# Substitutions in a nanobody against a Knr4/Smi1-like protein

The target was a Knr4/Smi1-like domain-containing protein from Actinomycetes.

Target sequence: MALPPDLLARLDAAVALYGAGEPATRGQLEEAVRGLRVALDPGYVELVGRHGGCFVGVPVHGLRNAPLLEDTDVATLTRTFRRDGWDVAEEGLVIGFDGSGNPLVVTNDGPVVTSDHDTGERYVLAETFADLLDQNVPDLAPPEGER

Starting nanobody, numbered sequentially along the chain: QVQLVETGGGLVQPGGSLRLSCTASGFTFRVYFMRWVRQAPGKGLEWLSGIYPGGTIATYADSVKGRFTISRDNAKNTLYLQMNSLQPDDTAVYFCAASLPYDFFLSVDESDIDYWGQGTQVTVSS

Co-folded model of the target and the binder:
């Protein structure tokens, strides 16, 4: 399994709160991104295969997304950002965007990056997709001592 | 009962700074997308900034980018707005707002907000 078991349990809890998309198989994801020259991160495939496109502290678009996400599939999203001239979108798969419209990109080399729409400046958000999830998934367990 | 209570408003001279706080109770603060919103006299709502539940990803309106910093402390159920380089045009009532996350538009329909604060007045004047 590509995601640590403890992280996966936290992701399951977040999806139970925020809603699930429709699960997509690796084969379905590979077909959708054919020709985009992306490497599908194993953790991305595992998450989307389990829950579909979902919000887990950060947006993760799949093929069919949970209602809280815009219903744009990950391949269409990636093509759109590339067509619109975002250099970072050429580095991998655009899995979502922030409130200013900046893309969240899981790069083929592993790190997750974005760039600022105003300056074009590139930023590394996390060293891996799993790290991005770990940093952002909310803690849904009550604080110790509240039980 | 759900409450969002803003504090830290007041009178400040142009170029000054203020830090607003918004303390939440009665709901699970750490899973909500939080926003700062302001309303100047005679004007509509202006959506200033928002922050994801994890606290590491934030967005800003162009009008405040570079001057305002949103942050949150989930252990204290508190949202913050650090406001620097304040100008008279920043004079407004400032509200915090909570919603379940959406696909990340800072501006939303007011009906999409689950909880609103009472507001705190910020006045920037000589």
């Amino acid at each position: 399994m590509a995601l640590p078991p403890d992280l996966l349990a936290r992701l399951d809890a977040a999806v139970a709160l925020y809603g699930a998309g429709e699960p997509a198989t690796r084969g379905q994801l590979e077909e959708a991104v054919r020709g985009l020259r992306v490497a599908l991160d194993p953790g991305y495939v595992e998450l989307v295969g389990r829950h579909g496109g979902c919000f887990v502290g950060v947006p993760v678009h799949g093929l069919r997304n949970a209602p809280l996400l815009e219903d744009t599939d990950v391949a269409t999203l990636t093509r759109t950002f590339r067509r619109d001239g975002w250099d970072v979108a050429e580095e991998g798969l655009v899995i979502g965007f922030d409130g200013s419209g900046n893309p969240l990109v899981v790069t083929n080399d592993g790190p997750v990056v974005t760039s600022d729409h105003d300056t074009g400046e590139r930023y590394v958000l996390a060293e891996t997709f799993a790290d991005l999830l770990d940093q952002n998934v909310p803690d849904l367990a009550p604080p110790e001592g509240e039980r | 009962q759900v409450q969002l209570v803003e504090t830290g408003g007041g009178l400040v001279q142009p170029g000054g700074s203020l830090r607003l706080s918004c303390t939440a109770s009665g709901f699970t603060f750490r899973v909500y997308f939080m926003r700062w919103v302001r309303q100047a006299p005679g004007k509509g709502l202006e959506w200033l900034s928002g922050i994801y539940p994890g606290g590491t990803i934030a967005t800003y309106a162009d009008s405040v980018k570079g001057r305002f910093t949103i942050s949150r402390d989930n252990a204290k159920n508190t949202l913050y707005l650090q406001m620097n380089s304040l100008q008279p045009d920043d004079t407004a009532v400032y509200f915090c707002a909570a919603s379940l996350p959406y696909d990340f538009f800072l501006s939303v329909d007011e009906s999409d907000i689950d909880y609103w604060g009472q507001g705190t007045q910020v006045t920037v004047s000589s």

All structures and binding outcomes described here were computed, not measured.

Step 1. Tyr52→Lys + Gly54→Lys + Leu100→Phe altered the binder's CDR2 and CDR3 loops. Tyr52 had rested against target Phe55, Val58 and Pro59, while Gly54 had grazed target Asn136, and Leu100 target Tyr18. Once these were in the sequence, predicted affinity was far lower. No reliable complex emerged, possibly because a charge had replaced a ring on a nonpolar patch.

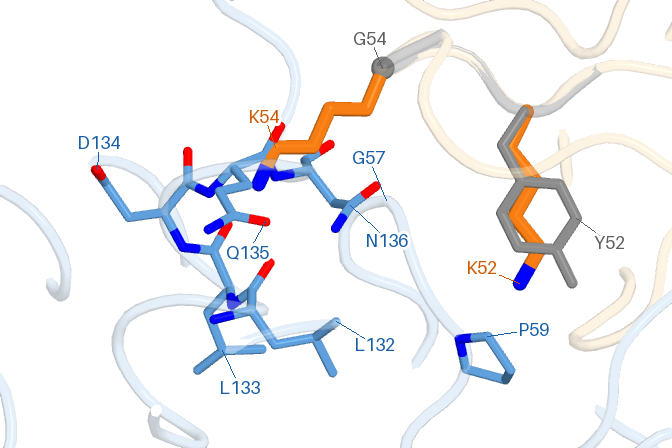
Tyr52→Lys + Gly54→Lys overlaid on the reference pose, with old side chains gray, new ones orange, and target residues, including Pro59 and Asn136, blue. These views use one predicted model apiece and draw its polar contacts as dashes; the text counts only contacts that most of the models share.

Step 2. Arg30→Tyr + Pro53→Trp + Asp103→Lys changed all three CDRs. Arg30, in CDR1, had hydrogen-bonded to the target backbone from Asp139 to Ala141, Pro53 had touched target Phe55, and Asp103 had bonded to target His61, Leu68 and Glu70. With these substitutions, the modelled association seemed to deteriorate sharply. The binder could not be placed with confidence, perhaps because both polar anchors were removed together.

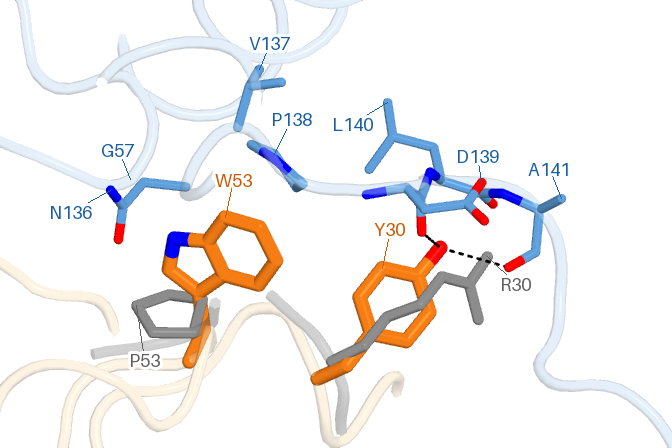
Arg30→Tyr + Pro53→Trp near target Gly57 and Asn136 through Ala141.

Step 3. Tyr52→Phe removed the hydroxyl from the ring lying on target Phe55, Val58 and Pro59. When it was introduced, predicted binding improved, and the variant became the reference. Phe52 met target Phe55, Pro59 and Asp98, and binder Ile57 reached target Val58, although binder Asp103 lost some hydrogen bonds. This largely nonpolar site probably preferred a ring with no hydroxyl to strip of water.

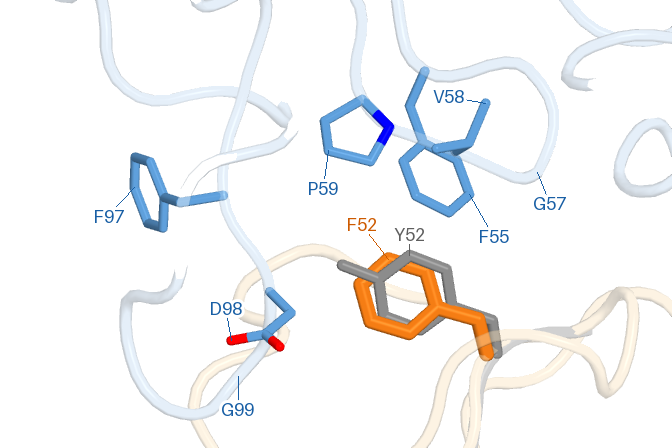
Tyr52→Phe among target Phe55, Val58, Pro59 and Asp98.

Step 4. Thr59→Tyr + Tyr102→Phe replaced a CDR2 threonine that had touched target Gly99 and Ser100, bonding to the former's backbone, and a CDR3 tyrosine on target Leu68. This binder was predicted to hold the target more tightly and was carried forward. Tyr59 lay against target Asp98 and Gly99, whereas Phe102 only brushed Leu68. A flat ring may suit the exposed backbone around a glycine, but neither substitution was tested alone.

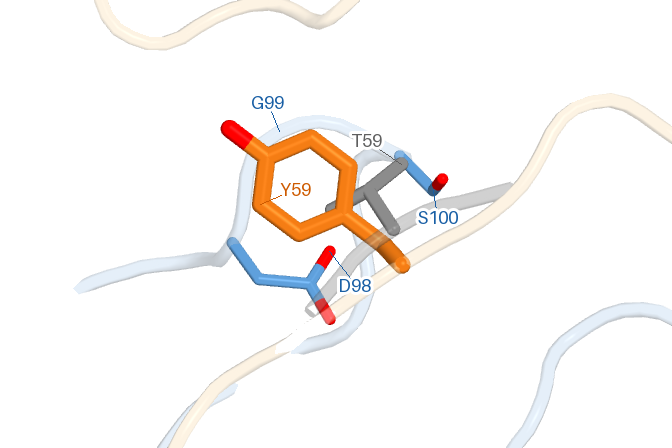
Thr59→Tyr beside target Asp98, Gly99 and Ser100.

Step 5. Phe52→Asp put a carboxylate in place of the ring that now covered target Phe55, Val58 and Pro59. The variant was dropped, its computed binding being far worse. It yielded no trustworthy pose. Aspartate presumably gave up nonpolar packing while bringing negative charge near target Asp98.

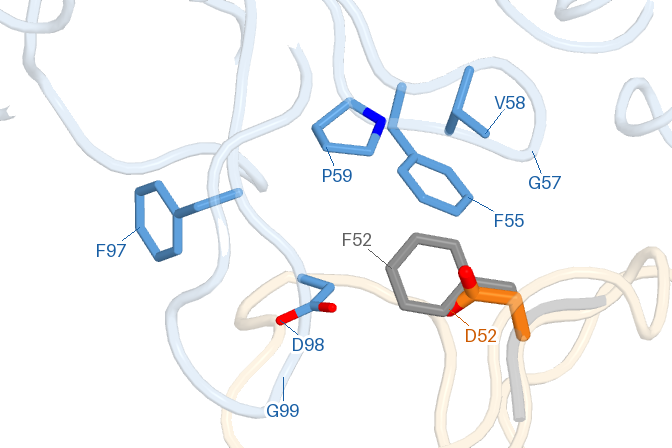
Phe52→Asp with target Phe55, Val58, Pro59 and Asp98.

Step 6. Phe104→Ser + Leu106→Ser + Ser111→Asp made CDR3 more polar. Phe104 had contacted target Pro59, Phe97 and Asp98, Leu106 had shared a backbone hydrogen bond with target Gly99, and Ser111 had made no lasting contact. With these changes, predicted binding went up, giving a new reference. Ser104 only skimmed target Glu70 and Phe97, and the other two had no persistent partner. Binder Asp103, however, bonded again to target His61 and Leu68, so smaller neighbors may have let the loop settle better.

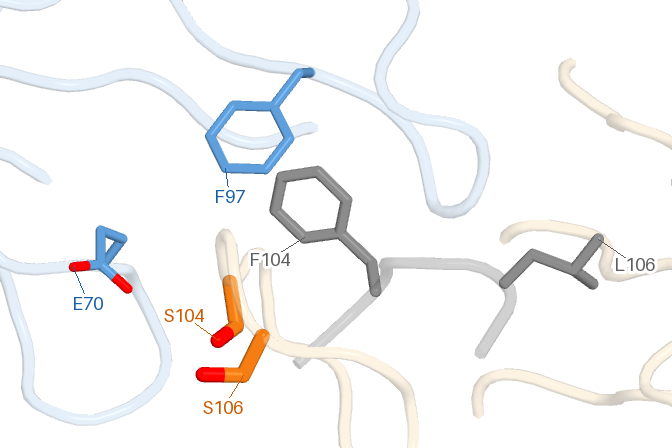
Phe104→Ser + Leu106→Ser near target Glu70 and Phe97, with the old binder overlaid on the new pose.

Step 7. Arg30→Lys + Tyr59→Asp replaced the arginine bonded to the backbone of target Asp139 and Ala141, and the ring on target Asp98 through Ser100. Once both were present, expected affinity was much lower. Lys30 kept only the bond to Asp139. Asp59 still touched the target loop but sat close to its Asp98, making charge repulsion a likely contributor.

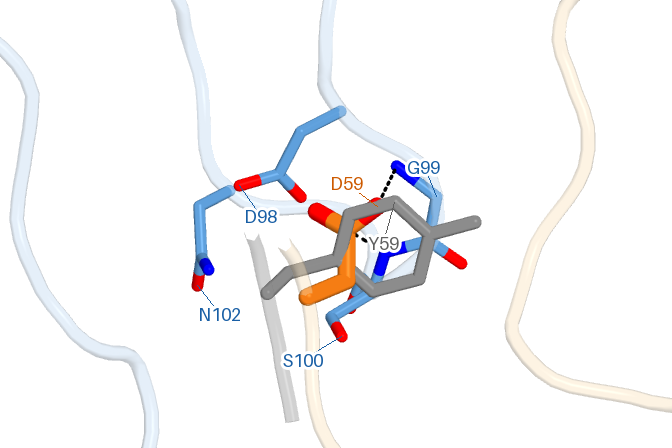
Tyr59→Asp beside target Asp98, Gly99 and Ser100.

Step 8. Arg30→Ile + Phe52→Lys exchanged the same arginine and the ring contacting target Phe55, Val58, Pro59 and Asp98. With this pair, the computed association appeared to weaken greatly. No dependable arrangement was found. Isoleucine's side chain cannot donate hydrogen bonds, and lysine is costly to bury, so either could have been responsible.

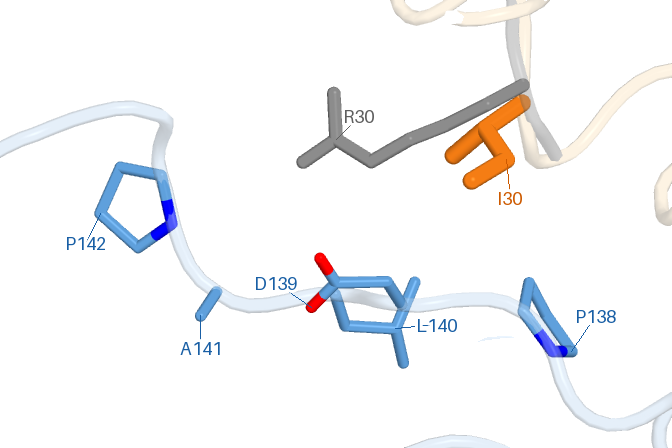
Arg30→Ile overlaid on the reference pose, near target Pro138 through Pro142.

Step 9. Phe52→Tyr + Tyr59→Thr restored the starting residues at the positions covering the target's Phe55 patch and Asp98–Ser100 loop. When they entered the reference, predicted binding declined steeply. Both retained most contacts, and Tyr52 even bonded to the backbone of target Phe97, but CDR3 lost packing at target Leu68 and a bond to target Glu70. The added hydrogen bond apparently did not compensate for a poorer overall fit.

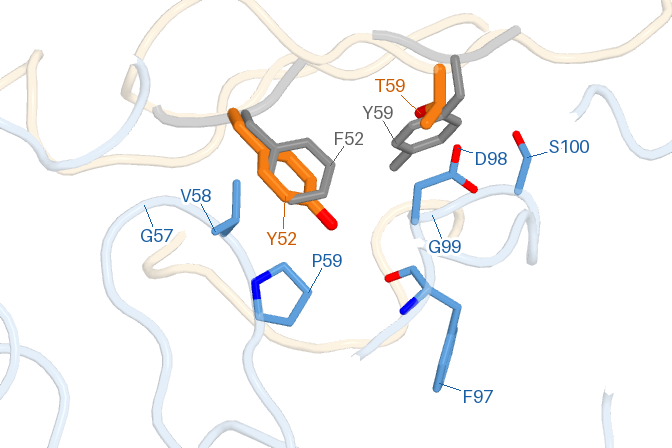
Phe52→Tyr + Tyr59→Thr with target Val58, Pro59 and Phe97 through Ser100.

Step 10. Phe33→Ala shortened a CDR1 residue that had no stable contact with the target. The resulting binder was predicted to attach more tightly and became the reference. Ala33 also made no steady contact, but binder Ile57, Tyr60 and Asp103 gained contacts with target Val58, Ser100 and Pro59, respectively. The effect was presumably indirect, perhaps through extra room for neighboring loops.

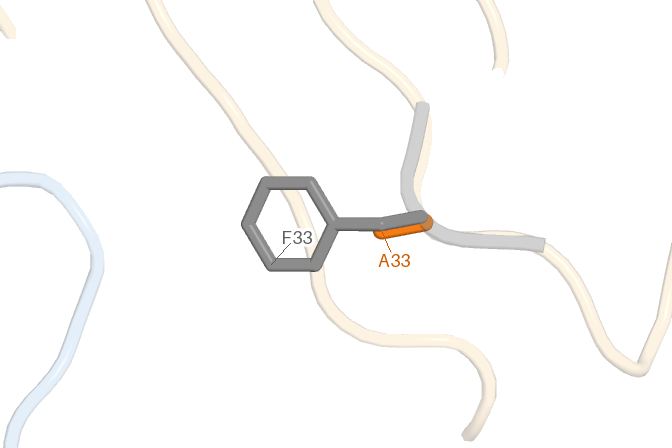
Phe33→Ala, with no target residue near enough to be shown.

Step 11. Arg30→Tyr + Thr56→Tyr + Phe105→Met replaced residues bonded to target Asp139 and Asn136, respectively, and a CDR3 ring against target Glu70, Leu77 and Phe97. The variant was set aside, as its modelled binding was worse. Tyr30 still engaged target Asp139 through Ala141, but Tyr56 traded the Asn136 bond for contact with target Gln135, and Met105 missed Leu77. Either loss might have mattered.

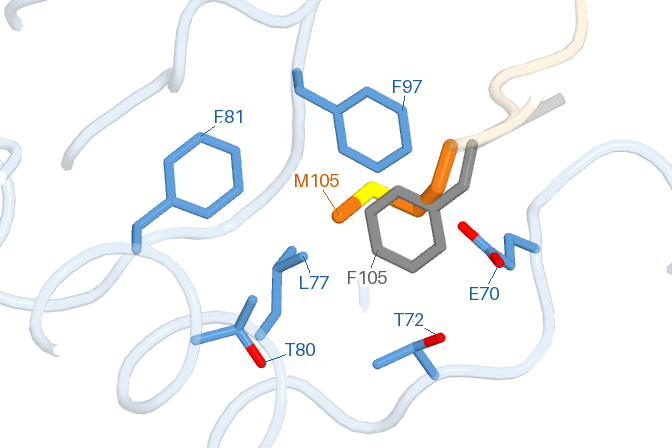
Phe105→Met among target Glu70, Leu77 and Phe97.

Step 12. Thr28→Asp + Tyr59→Thr + Ser104→Asp changed a CDR1 residue without a regular partner, the ring on target Asp98 through Ser100, and a serine grazing target Glu70 and Phe97. With these made, predicted binding went down. Asp28 stayed unengaged, Thr59 lacked the contact with target Gly99, and Asp104 scarcely reached the target. Losing the ring and adding acids near an acidic surface were both plausible causes.

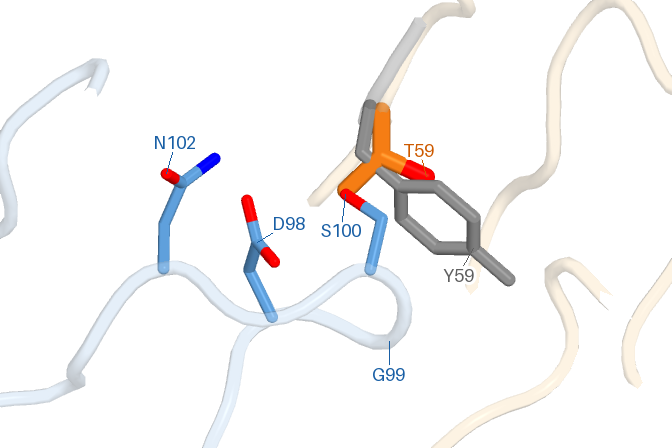
Tyr59→Thr beside target Asp98, Gly99 and Ser100.

Step 13. Arg30→Ile + Pro53→Ser + Tyr59→Leu altered the partners of target Asp139, Phe55 and the Asp98–Ser100 loop, respectively. Once they were in place, computed affinity was far lower. No convincing complex was obtained, possibly because three separate attachment points were disturbed at once.

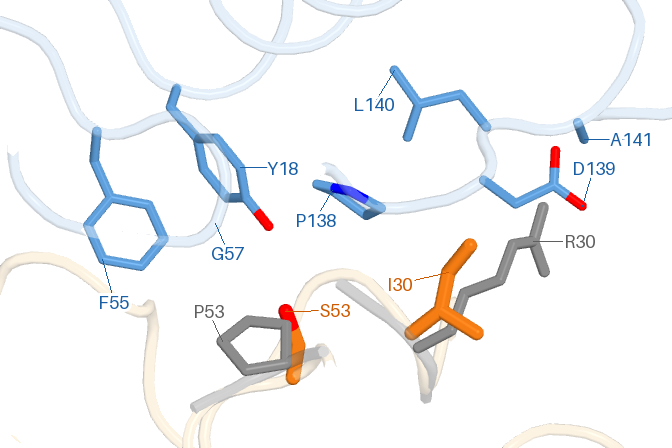
Arg30→Ile + Pro53→Ser overlaid on the reference pose, near target Phe55 and Asp139.

Step 14. Asp103→Gly pared down a CDR3 residue that had nestled against target Pro59 and Leu69 and bonded to target His61 and the backbone of Leu68, Glu70 and Phe97. With glycine there, the predicted association seemed to deteriorate. Only a faint contact with target Leu68 remained at this position. Lost hydrogen bonds and a more flexible loop were the likely costs.

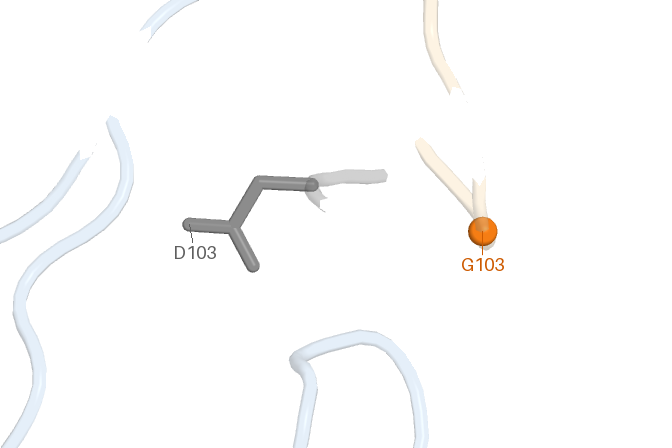
Asp103→Gly, with the old binder overlaid on the new pose and no target residue near enough to be shown.

Step 15. Gly54→Asp added a side chain where CDR2 had lightly touched target Gln135 and Asn136. When it was introduced into the reference, modelled binding declined sharply. Asp54 touched the same residues just as lightly, while binder Arg30, Phe52 and Ile57 lost some packing. Local contacts did not explain so large an effect, though the turn may have needed glycine's backbone freedom.

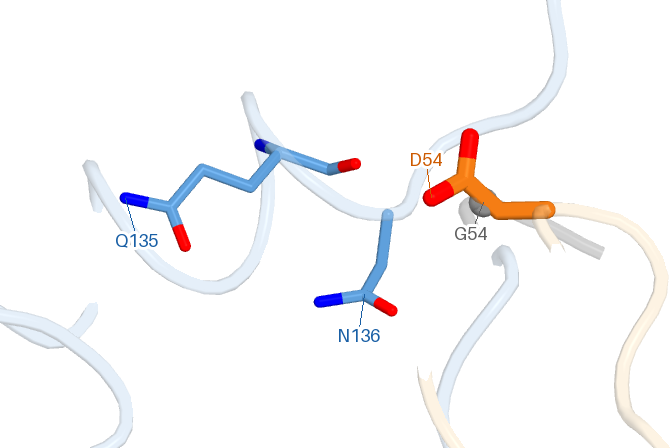
Gly54→Asp beside target Gln135 and Asn136.

Step 16. Arg30→Asn + Phe52→Leu + Tyr59→Asn shortened the residues on target Asp139, the Phe55 patch and the Asp98–Ser100 loop. This binder was predicted to hold the target much more loosely. Asn30 still bonded to target Asp139, but Leu52 reached only target Phe55, and Asn59 lost target Asp98. The smaller side chains probably could not span the surfaces the rings had covered.

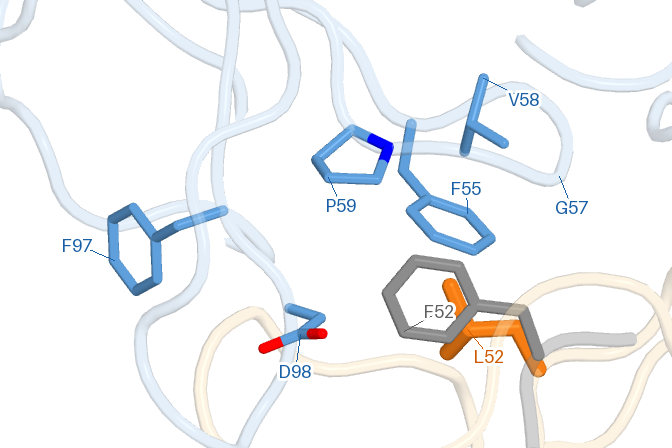
Phe52→Leu with target Phe55, Val58, Pro59 and Asp98.

The best design was the reference from step 10, predicted to bind far better than the start, with a confidently modelled interface. It carried Phe33→Ala + Tyr52→Phe + Thr59→Tyr + Tyr102→Phe + Phe104→Ser + Leu106→Ser + Ser111→Asp.

Final sequence: QVQLVETGGGLVQPGGSLRLSCTASGFTFRVYAMRWVRQAPGKGLEWLSGIFPGGTIAYYADSVKGRFTISRDNAKNTLYLQMNSLQPDDTAVYFCAASLPFDSFSSVDEDDIDYWGQGTQVTVSS

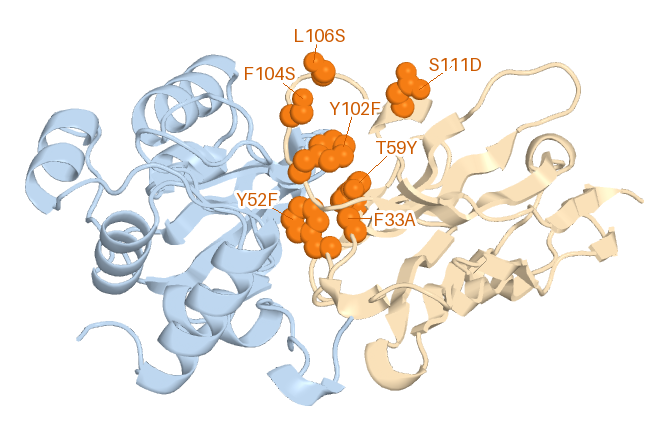
The final complex, with the target pale blue, the binder pale orange and the substituted side chains as orange spheres.

The predictions favored two aromatic residues in the binder's CDR2: Phe52 on the nonpolar patch of target Phe55, Val58 and Pro59, and Tyr59 across the target's Asp98–Ser100 loop. They also favored the binder's polar anchors, Asp103 at target His61 and nearby backbone, and Arg30 at the backbone of target Asp139. Binder Pro53, Ile57 and Phe105 supplied further nonpolar packing, and Thr56 a hydrogen bond. Small residues were preferred at binder positions 33 and 54, and serines at 104 and 106 as part of a combined change. Only the preferences at 33, 52, 54 and 103 rested on single substitutions.

The predictions argued against charge or a ring hydroxyl at binder position 52, a charged side chain at 54 and removal of the Asp103 side chain. Every variant that gave up Arg30 or Tyr59 also fared worse, though each carried other substitutions.